The target is a SirA family protein from Bacillota, or possibly one domain of it. Its binding site spans the N-terminal strand, the loop that follows and one face of a helix, and the binder is a nanobody of 125 residues. All structures and binding effects described here come from computation rather than experiment.

Target sequence: MEAVVDARGLMCPEPVLLTRRELQRLKKGKVRVIVDAAAARDNVTRLAQHEGWRVSVREEGNTWLLILEKD

Starting nanobody, numbered sequentially along the chain: QVQLVESGGGSVQAGGSLRLSCAASGSVSSLHRFGWFRQAPGKEREGVAALLSISGLTYYANSVKGRFTVSLDNAKNTVYLQMNSLKPEDTALYYCAAAEDPYTISLEEEYYAYWGQGTQVTVSA

Here is the predicted structure of the unmutated complex.
């Protein structure tokens, strides 16, 4: 199961809340999260790791793609 | 309250192209996630393409990536699926789907609240 969360332009805590909702809905799989603030990148990473998801980060300009995976 | 009507289906030889349309009517101002699904005979319905209207973000199934393009005309409240390089495996009933959430895009059926009746696409070898 896969989903993509577009959290660009959103202020704290919205990127984290949207991501948590999807991690809880899917429970396993792949979730991609797009953010455009370093704080959102760090907070979403911390959330995902706490929930037992592996995190990979790709940076492109002022945008980050976070790839969250759980088997 | 929300109606989705697909059109543009038909028969085409392998390698051909078709463009599907999905006209949305009723309470459409809140619709922000749009998807195209397909169901081949004897198979489960699968997502093929999706779009978020506000950001323009798109997402495609691997089996159609590079061949299919989803797009939206906000003025007409119409979603399109351009299908190029069609294969017999693309033969299916194609459904348009929509939902209110502007933030999450997915090819899973549970992310969509409104559904059309479908339009048939048949690709002959």
């Amino acid at each position: 199961m896969e989903a993509v969360v577009d959290a660009r332009g959103l202020m704290c805590p919205e990127p984290v809340l949207l991501t948590r909702r999807e991690l809880q809905r899917l429970k396993k799989g792949k979730v991609r999260v797009i953010v455009d603030a370093a704080a959102a990148r760090d907070n979403v990473t911390r959330l995902a790791q706490h929930e037992g998801w592996r995190v990979s980060v790709r940076e492109e300009g002022n945008t980050w793609l976070l790839i969250l995976e759980k088997d | 309250q929300v109606q989705l009507v697909e059109s543009g289906g038909g028969s085409v030889q392998a390698g051909g192209s078709l463009r599907l349309s999905c006209a949305a009517s009723g309470s459409v101002s809140s619709l922000h996630r749009f998807g195209w699904f397909r169901q081949a005979p004897g198979k489960e319905r699968e997502g093929v393409a999706a779009l978020l209207s506000i950001s323009g973000l798109t997402y495609y199934a691997n089996s159609v990536k590079g061949r299919f393009t989803v797009s939206l005309d906000n003025a007409k409240n119409t979603v399109y699926l351009q299908m190029n390089s069609l294969k017999p495996e693309d033969t299916a009933l194609y459904y348009c789907a929509a939902a209110e959430d502007p933030y999450t895009i997915s090819l899973e059926e549970e992310y969509y609240a409104y559904w059309g009746q479908g339009t048939q696409v048949t690709v002959s070898a």

In the starting model, CDR3 makes backbone hydrogen bonds to the target's Glu2, Val4 and Asp6, and its side chains reach Leu10 in the loop and Leu18, Arg21, Glu22 and Arg25 on the helix. CDR2 meets the target's Glu2, Asp6 and Ile34. Each variant is made from, and compared with, the best design so far, called the template. All mutations are in the nanobody.

With Y103I in CDR3, predicted affinity is much lower. Tyr103 makes a backbone hydrogen bond to the target's Asp6 and rests its ring against Leu10 and Leu18. Isoleucine keeps the bond but loses both leucine contacts, and the binder's Leu57 and Thr104 each lose a contact too. Hydrophobicity alone seems insufficient without the reach of the ring.

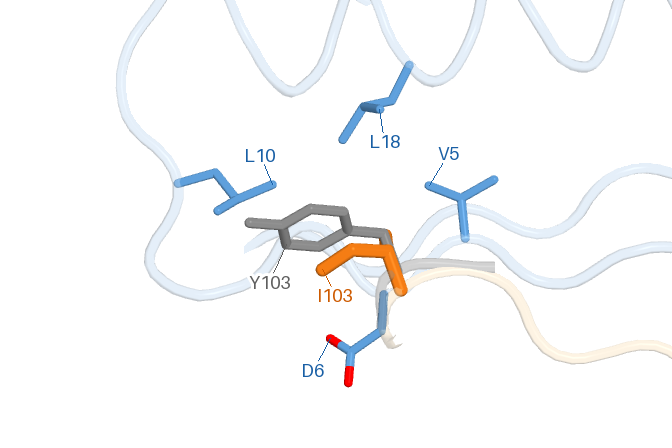
Y103I, with the old side chain in gray, the new one in orange, and target residues Val5, Asp6, Leu10 and Leu18 in blue. Only one of the repeated predictions is pictured each time, with dashes for its possible hydrogen bonds; the discussion ignores those that don't recur across predictions.

The CDR3 mutation E110S improves the modelled interface. Glu110 only grazes the target's Met1 and Arg25, and serine makes no lasting contact, so the contacts do not explain the gain. This variant becomes the template.

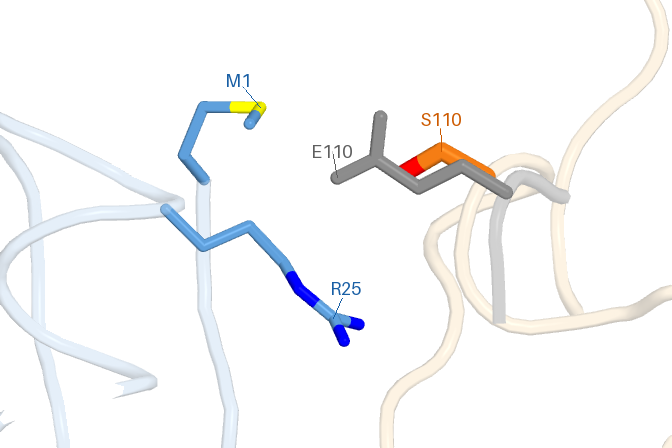
E110S beside target residues Met1 and Arg25.

T104K+S106W is predicted to destabilize the complex severely. In the template, Thr104 hydrogen-bonds to the target's Arg21 and Glu22, while Ser106 bonds to the backbone of Glu2 and touches Ala3. The variant cannot be placed reliably on the target, so its contacts are unknown. Two larger side chains may crowd this closely fitted stretch of CDR3, but their effects cannot be separated.

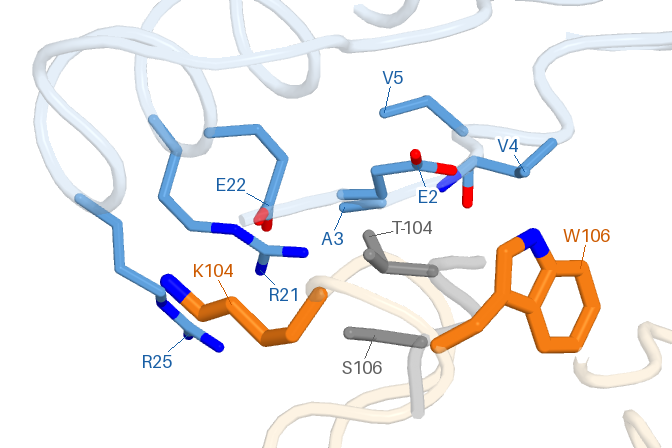
T104K+S106W laid onto the template's pose, near target residues Glu2 to Val5, Arg21, Glu22 and Arg25.

For D101F, also in CDR3, the predicted effect is negative. Asp101 forms a salt bridge with the target's Arg21, although it also lies near the like charge of Glu22. Phenylalanine instead leans against Leu18 and Arg21, and the binder's Thr104 loses its hydrogen bonds. The new packing apparently does not repay the lost charge pair.

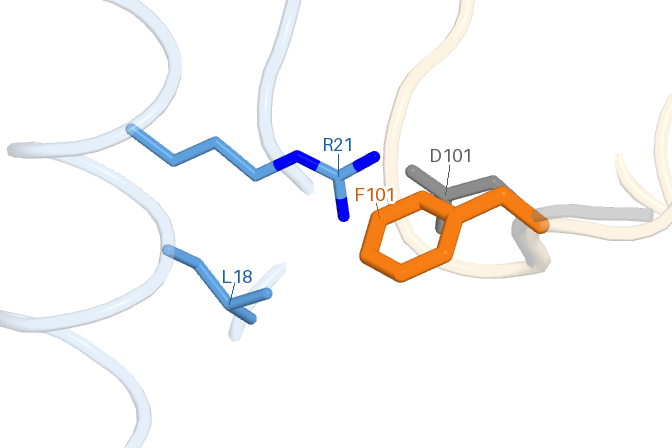
D101F with target residues Leu18 and Arg21.

The modelled interface deteriorates with S55N+Y103F. Asn55 in CDR2 hydrogen-bonds to the target's Asp6 as serine does, and Phe103 retains the backbone bond and both leucine contacts. The unchanged contacts leave the decline unexplained, and neither the missing hydroxyl at 103 nor the larger residue at 55 can be singled out.

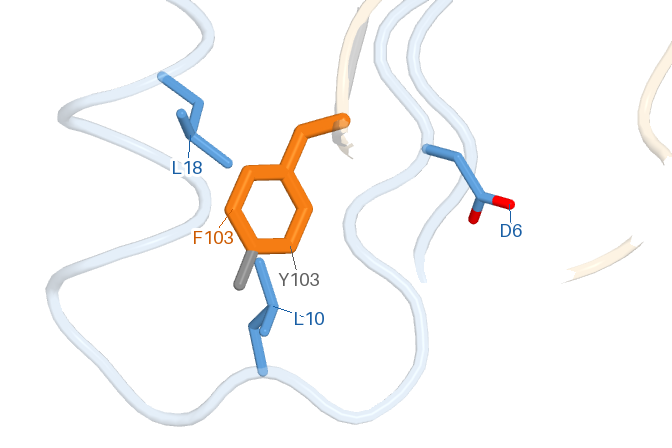
Y103F with target residues Asp6, Leu10 and Leu18.

E108D leaves predicted affinity essentially unchanged. Either acidic side chain lies against the target's Met1, suggesting that this CDR3 position tolerates shortening by one methylene group. The template keeps Glu108.

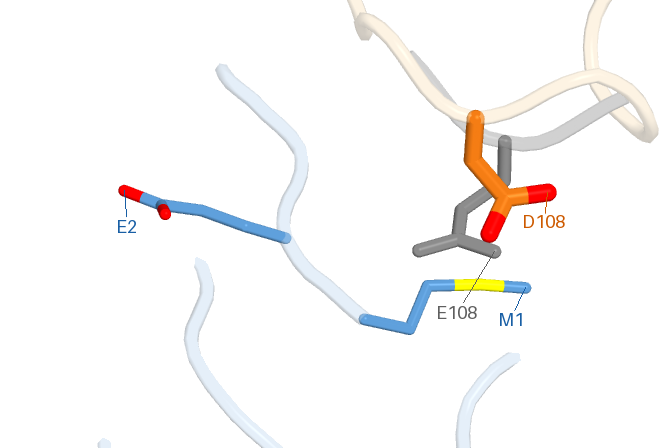
E108D next to target residues Met1 and Glu2.

For L57A+Y111Q, the predicted effect is strongly negative. Leu57 in CDR2 covers the target's Asp6 and Ile34, whereas alanine only brushes Asp6 and Arg8. Tyr111 in CDR3 lies against Ala3, Arg25 and Leu26 and hydrogen-bonds to Glu22; glutamine retains just the Arg25 contact. The binder's Glu108 gains a salt bridge to Arg25, while Thr104 loses its hydrogen bonds. Reduced packing at two places is a plausible cause, though the share of each is unknown.

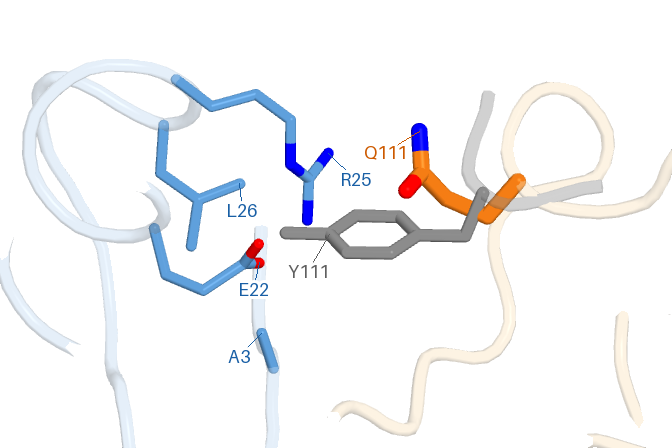
Y111Q among target residues Ala3, Glu22, Arg25 and Leu26.

Predicted affinity is far lower with S55G+Y103E. Glycine gives up the hydrogen bond from position 55 to the target's Asp6. Glu103 keeps its backbone bond and touches Leu18, but no longer Leu10, and the binder's Leu57 and Thr104 again lose a contact each. A carboxylate is probably ill suited to this leucine patch, although the glycine may also contribute.

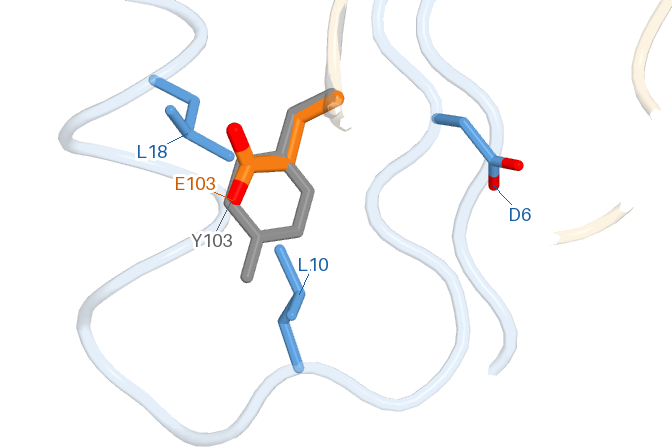
Y103E with target residues Asp6, Leu10 and Leu18.

T104V is predicted to stabilize the complex. Valine has nearly the shape of threonine, with a methyl group in place of the hydroxyl. It stays against the target's Glu22 but cannot form the side-chain hydrogen bonds to Arg21 and Glu22. A partly buried hydroxyl must shed water, and these bonds may not repay that cost. Their loss in earlier variants therefore need not explain those declines. Val104 enters the template.

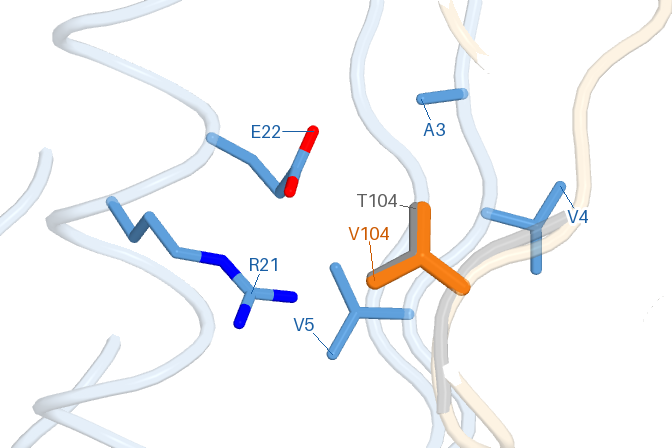
T104V with target residues Ala3, Val4, Val5, Arg21 and Glu22.

The predicted effect of S55K+I105T is about neutral. Lys55 exchanges the hydrogen bond to the target's Asp6 for contact with Arg8. Thr105 preserves the backbone bond to Val4 but loses isoleucine's packing there. Nearby, the binder's Leu57 and Val104 gain contacts with Val4 and Val5, respectively, while Tyr59 loses a hydrogen bond to Arg32 and Ser106 leaves Ala3. Gains and losses may cancel, and neither mutation is kept.

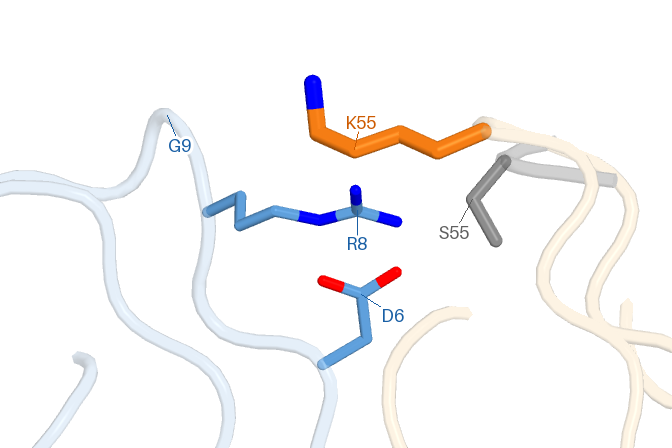
S55K near target residues Asp6, Arg8 and Gly9.

With Y111H, the modelled interface deteriorates sharply. Histidine still hydrogen-bonds to the target's Glu22 and touches Arg25, but it loses Ala3 and Leu26. A new bond from the binder's Glu108 to the Glu2 backbone does not compensate. This single mutation suggests that tyrosine's larger ring, spanning strand and helix, supplies something the hydrogen bond alone cannot.

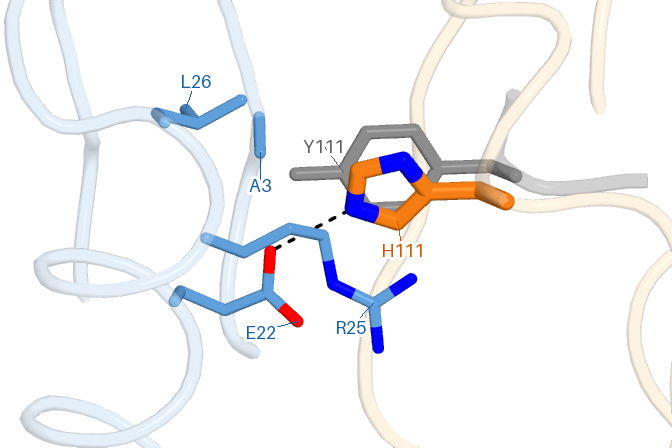
Y111H among target residues Ala3, Glu22, Arg25 and Leu26.

Predicted affinity is higher with I54R+D101E. Ile54 in CDR2 has no stable contact, whereas arginine reaches the backbone of the target's Arg8 and forms a hydrogen bond. Glu101 keeps the salt bridge to Arg21, and its charge no longer sits close to Glu22. Either the added bond or the eased repulsion could account for the gain, and both mutations join the template.

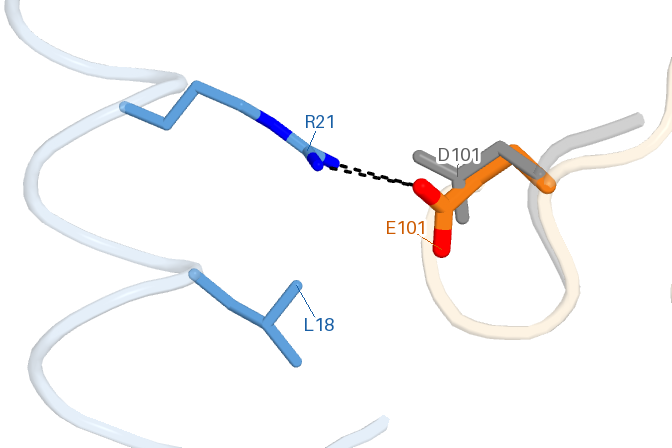
D101E with target residues Leu18 and Arg21.

R54H+Y103S is predicted to destabilize the complex. His54 loses the bond to the target's Arg8 backbone, and Ser103 keeps its backbone bond to Asp6 but reaches neither Leu10 nor Leu18. The result fits a need for packing at 103, although the two losses cannot be weighed separately.

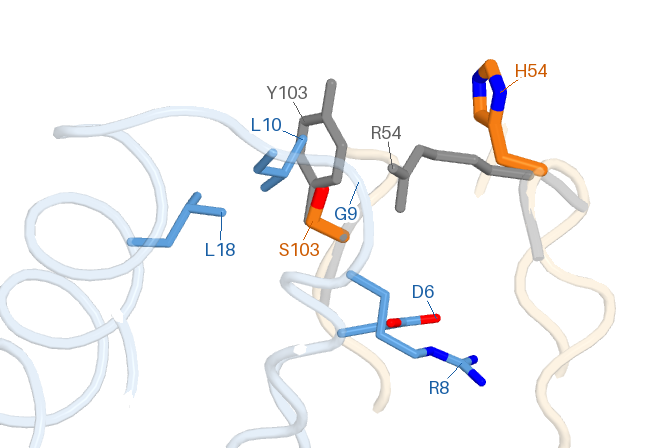
R54H+Y103S with target residues Asp6, Arg8, Gly9, Leu10 and Leu18.

The CDR2 mutation L52R has a strongly negative predicted effect. Leu52 makes only glancing contact with the target's Asp6, yet with arginine there is no dependable model of the bound complex. A long, charged side chain may disturb the local packing, even with an acidic target residue nearby.

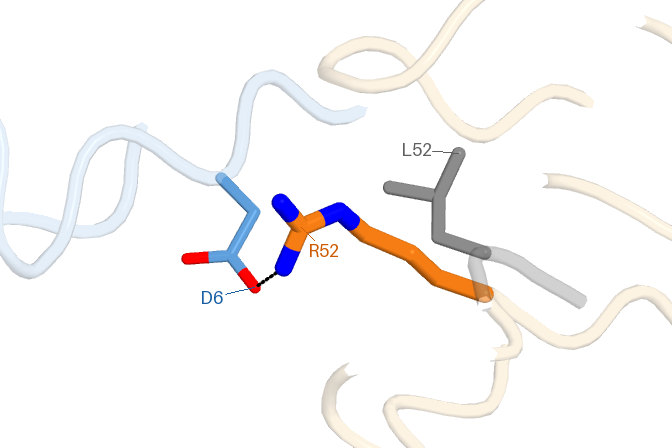
L52R near target residue Asp6.

With L52V, predicted affinity is lower. Valine loses the faint contact with the target's Asp6, which hardly explains the result. Taken with the arginine variant, this suggests that leucine may help support the nanobody's own binding loops.

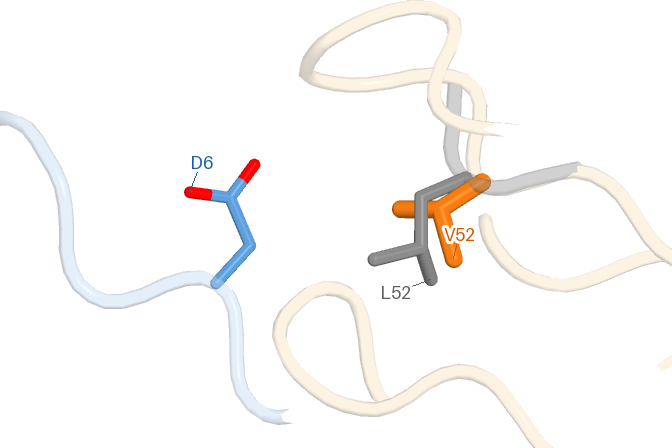
L52V near target residue Asp6.

E108D, now made in the current template, causes no appreciable change in predicted affinity. Aspartate maintains the contact with the target's Met1, and the binder's Ser110 gains a hydrogen bond to Arg25 without evident benefit. Glu108 stays.

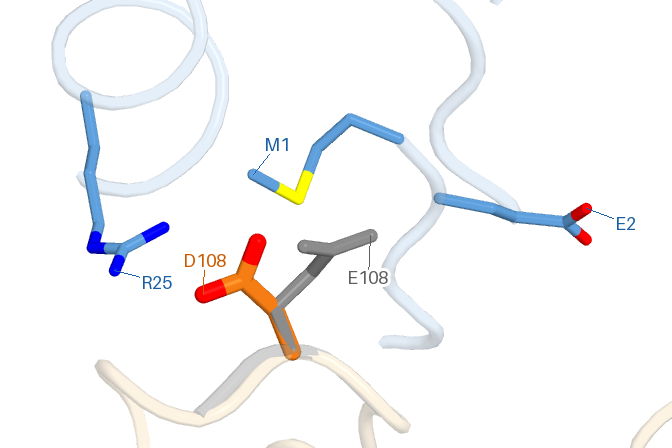
E108D with target residues Met1, Glu2 and Arg25.

The best design overall is I54R+D101E+T104V+E110S. Its predicted affinity is much higher than that of the starting nanobody, and its interface is modelled with confidence.

Final sequence: QVQLVESGGGSVQAGGSLRLSCAASGSVSSLHRFGWFRQAPGKEREGVAALLSRSGLTYYANSVKGRFTVSLDNAKNTVYLQMNSLKPEDTALYYCAAAEEPYVISLEESYYAYWGQGTQVTVSA

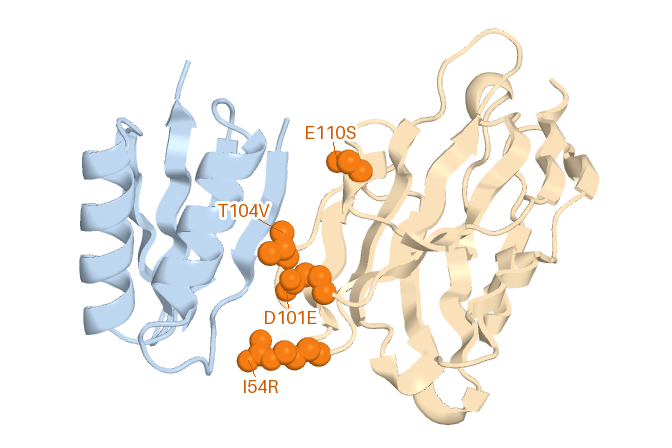
The final complex, with the target in pale blue, the nanobody in pale orange and the side chains that differ from the start as orange spheres.

For this target, the predictions favor a CDR3 whose residues 103, 105 and 106 bond to the target backbone at Asp6, Val4 and Glu2, supported by two tyrosines. Tyr103 covers the target's Leu10 and Leu18, and Tyr111 reaches Ala3, Glu22 and Arg25. They also favor a compact nonpolar residue at 104, an acid at 101 facing Arg21, and serine over glutamate at 110. In CDR2 they favor leucine at 52 and, with support only from paired mutations, leucine at 57 and arginine at 54. Position 108 accepts either acid.

The predictions discourage smaller replacements for either tyrosine, trading the salt bridge at 101 for a ring, placing a positive charge at 52, and enlarging 104 and 106 together. In these models, a well-fitting side chain often appears to matter more than an extra hydrogen bond.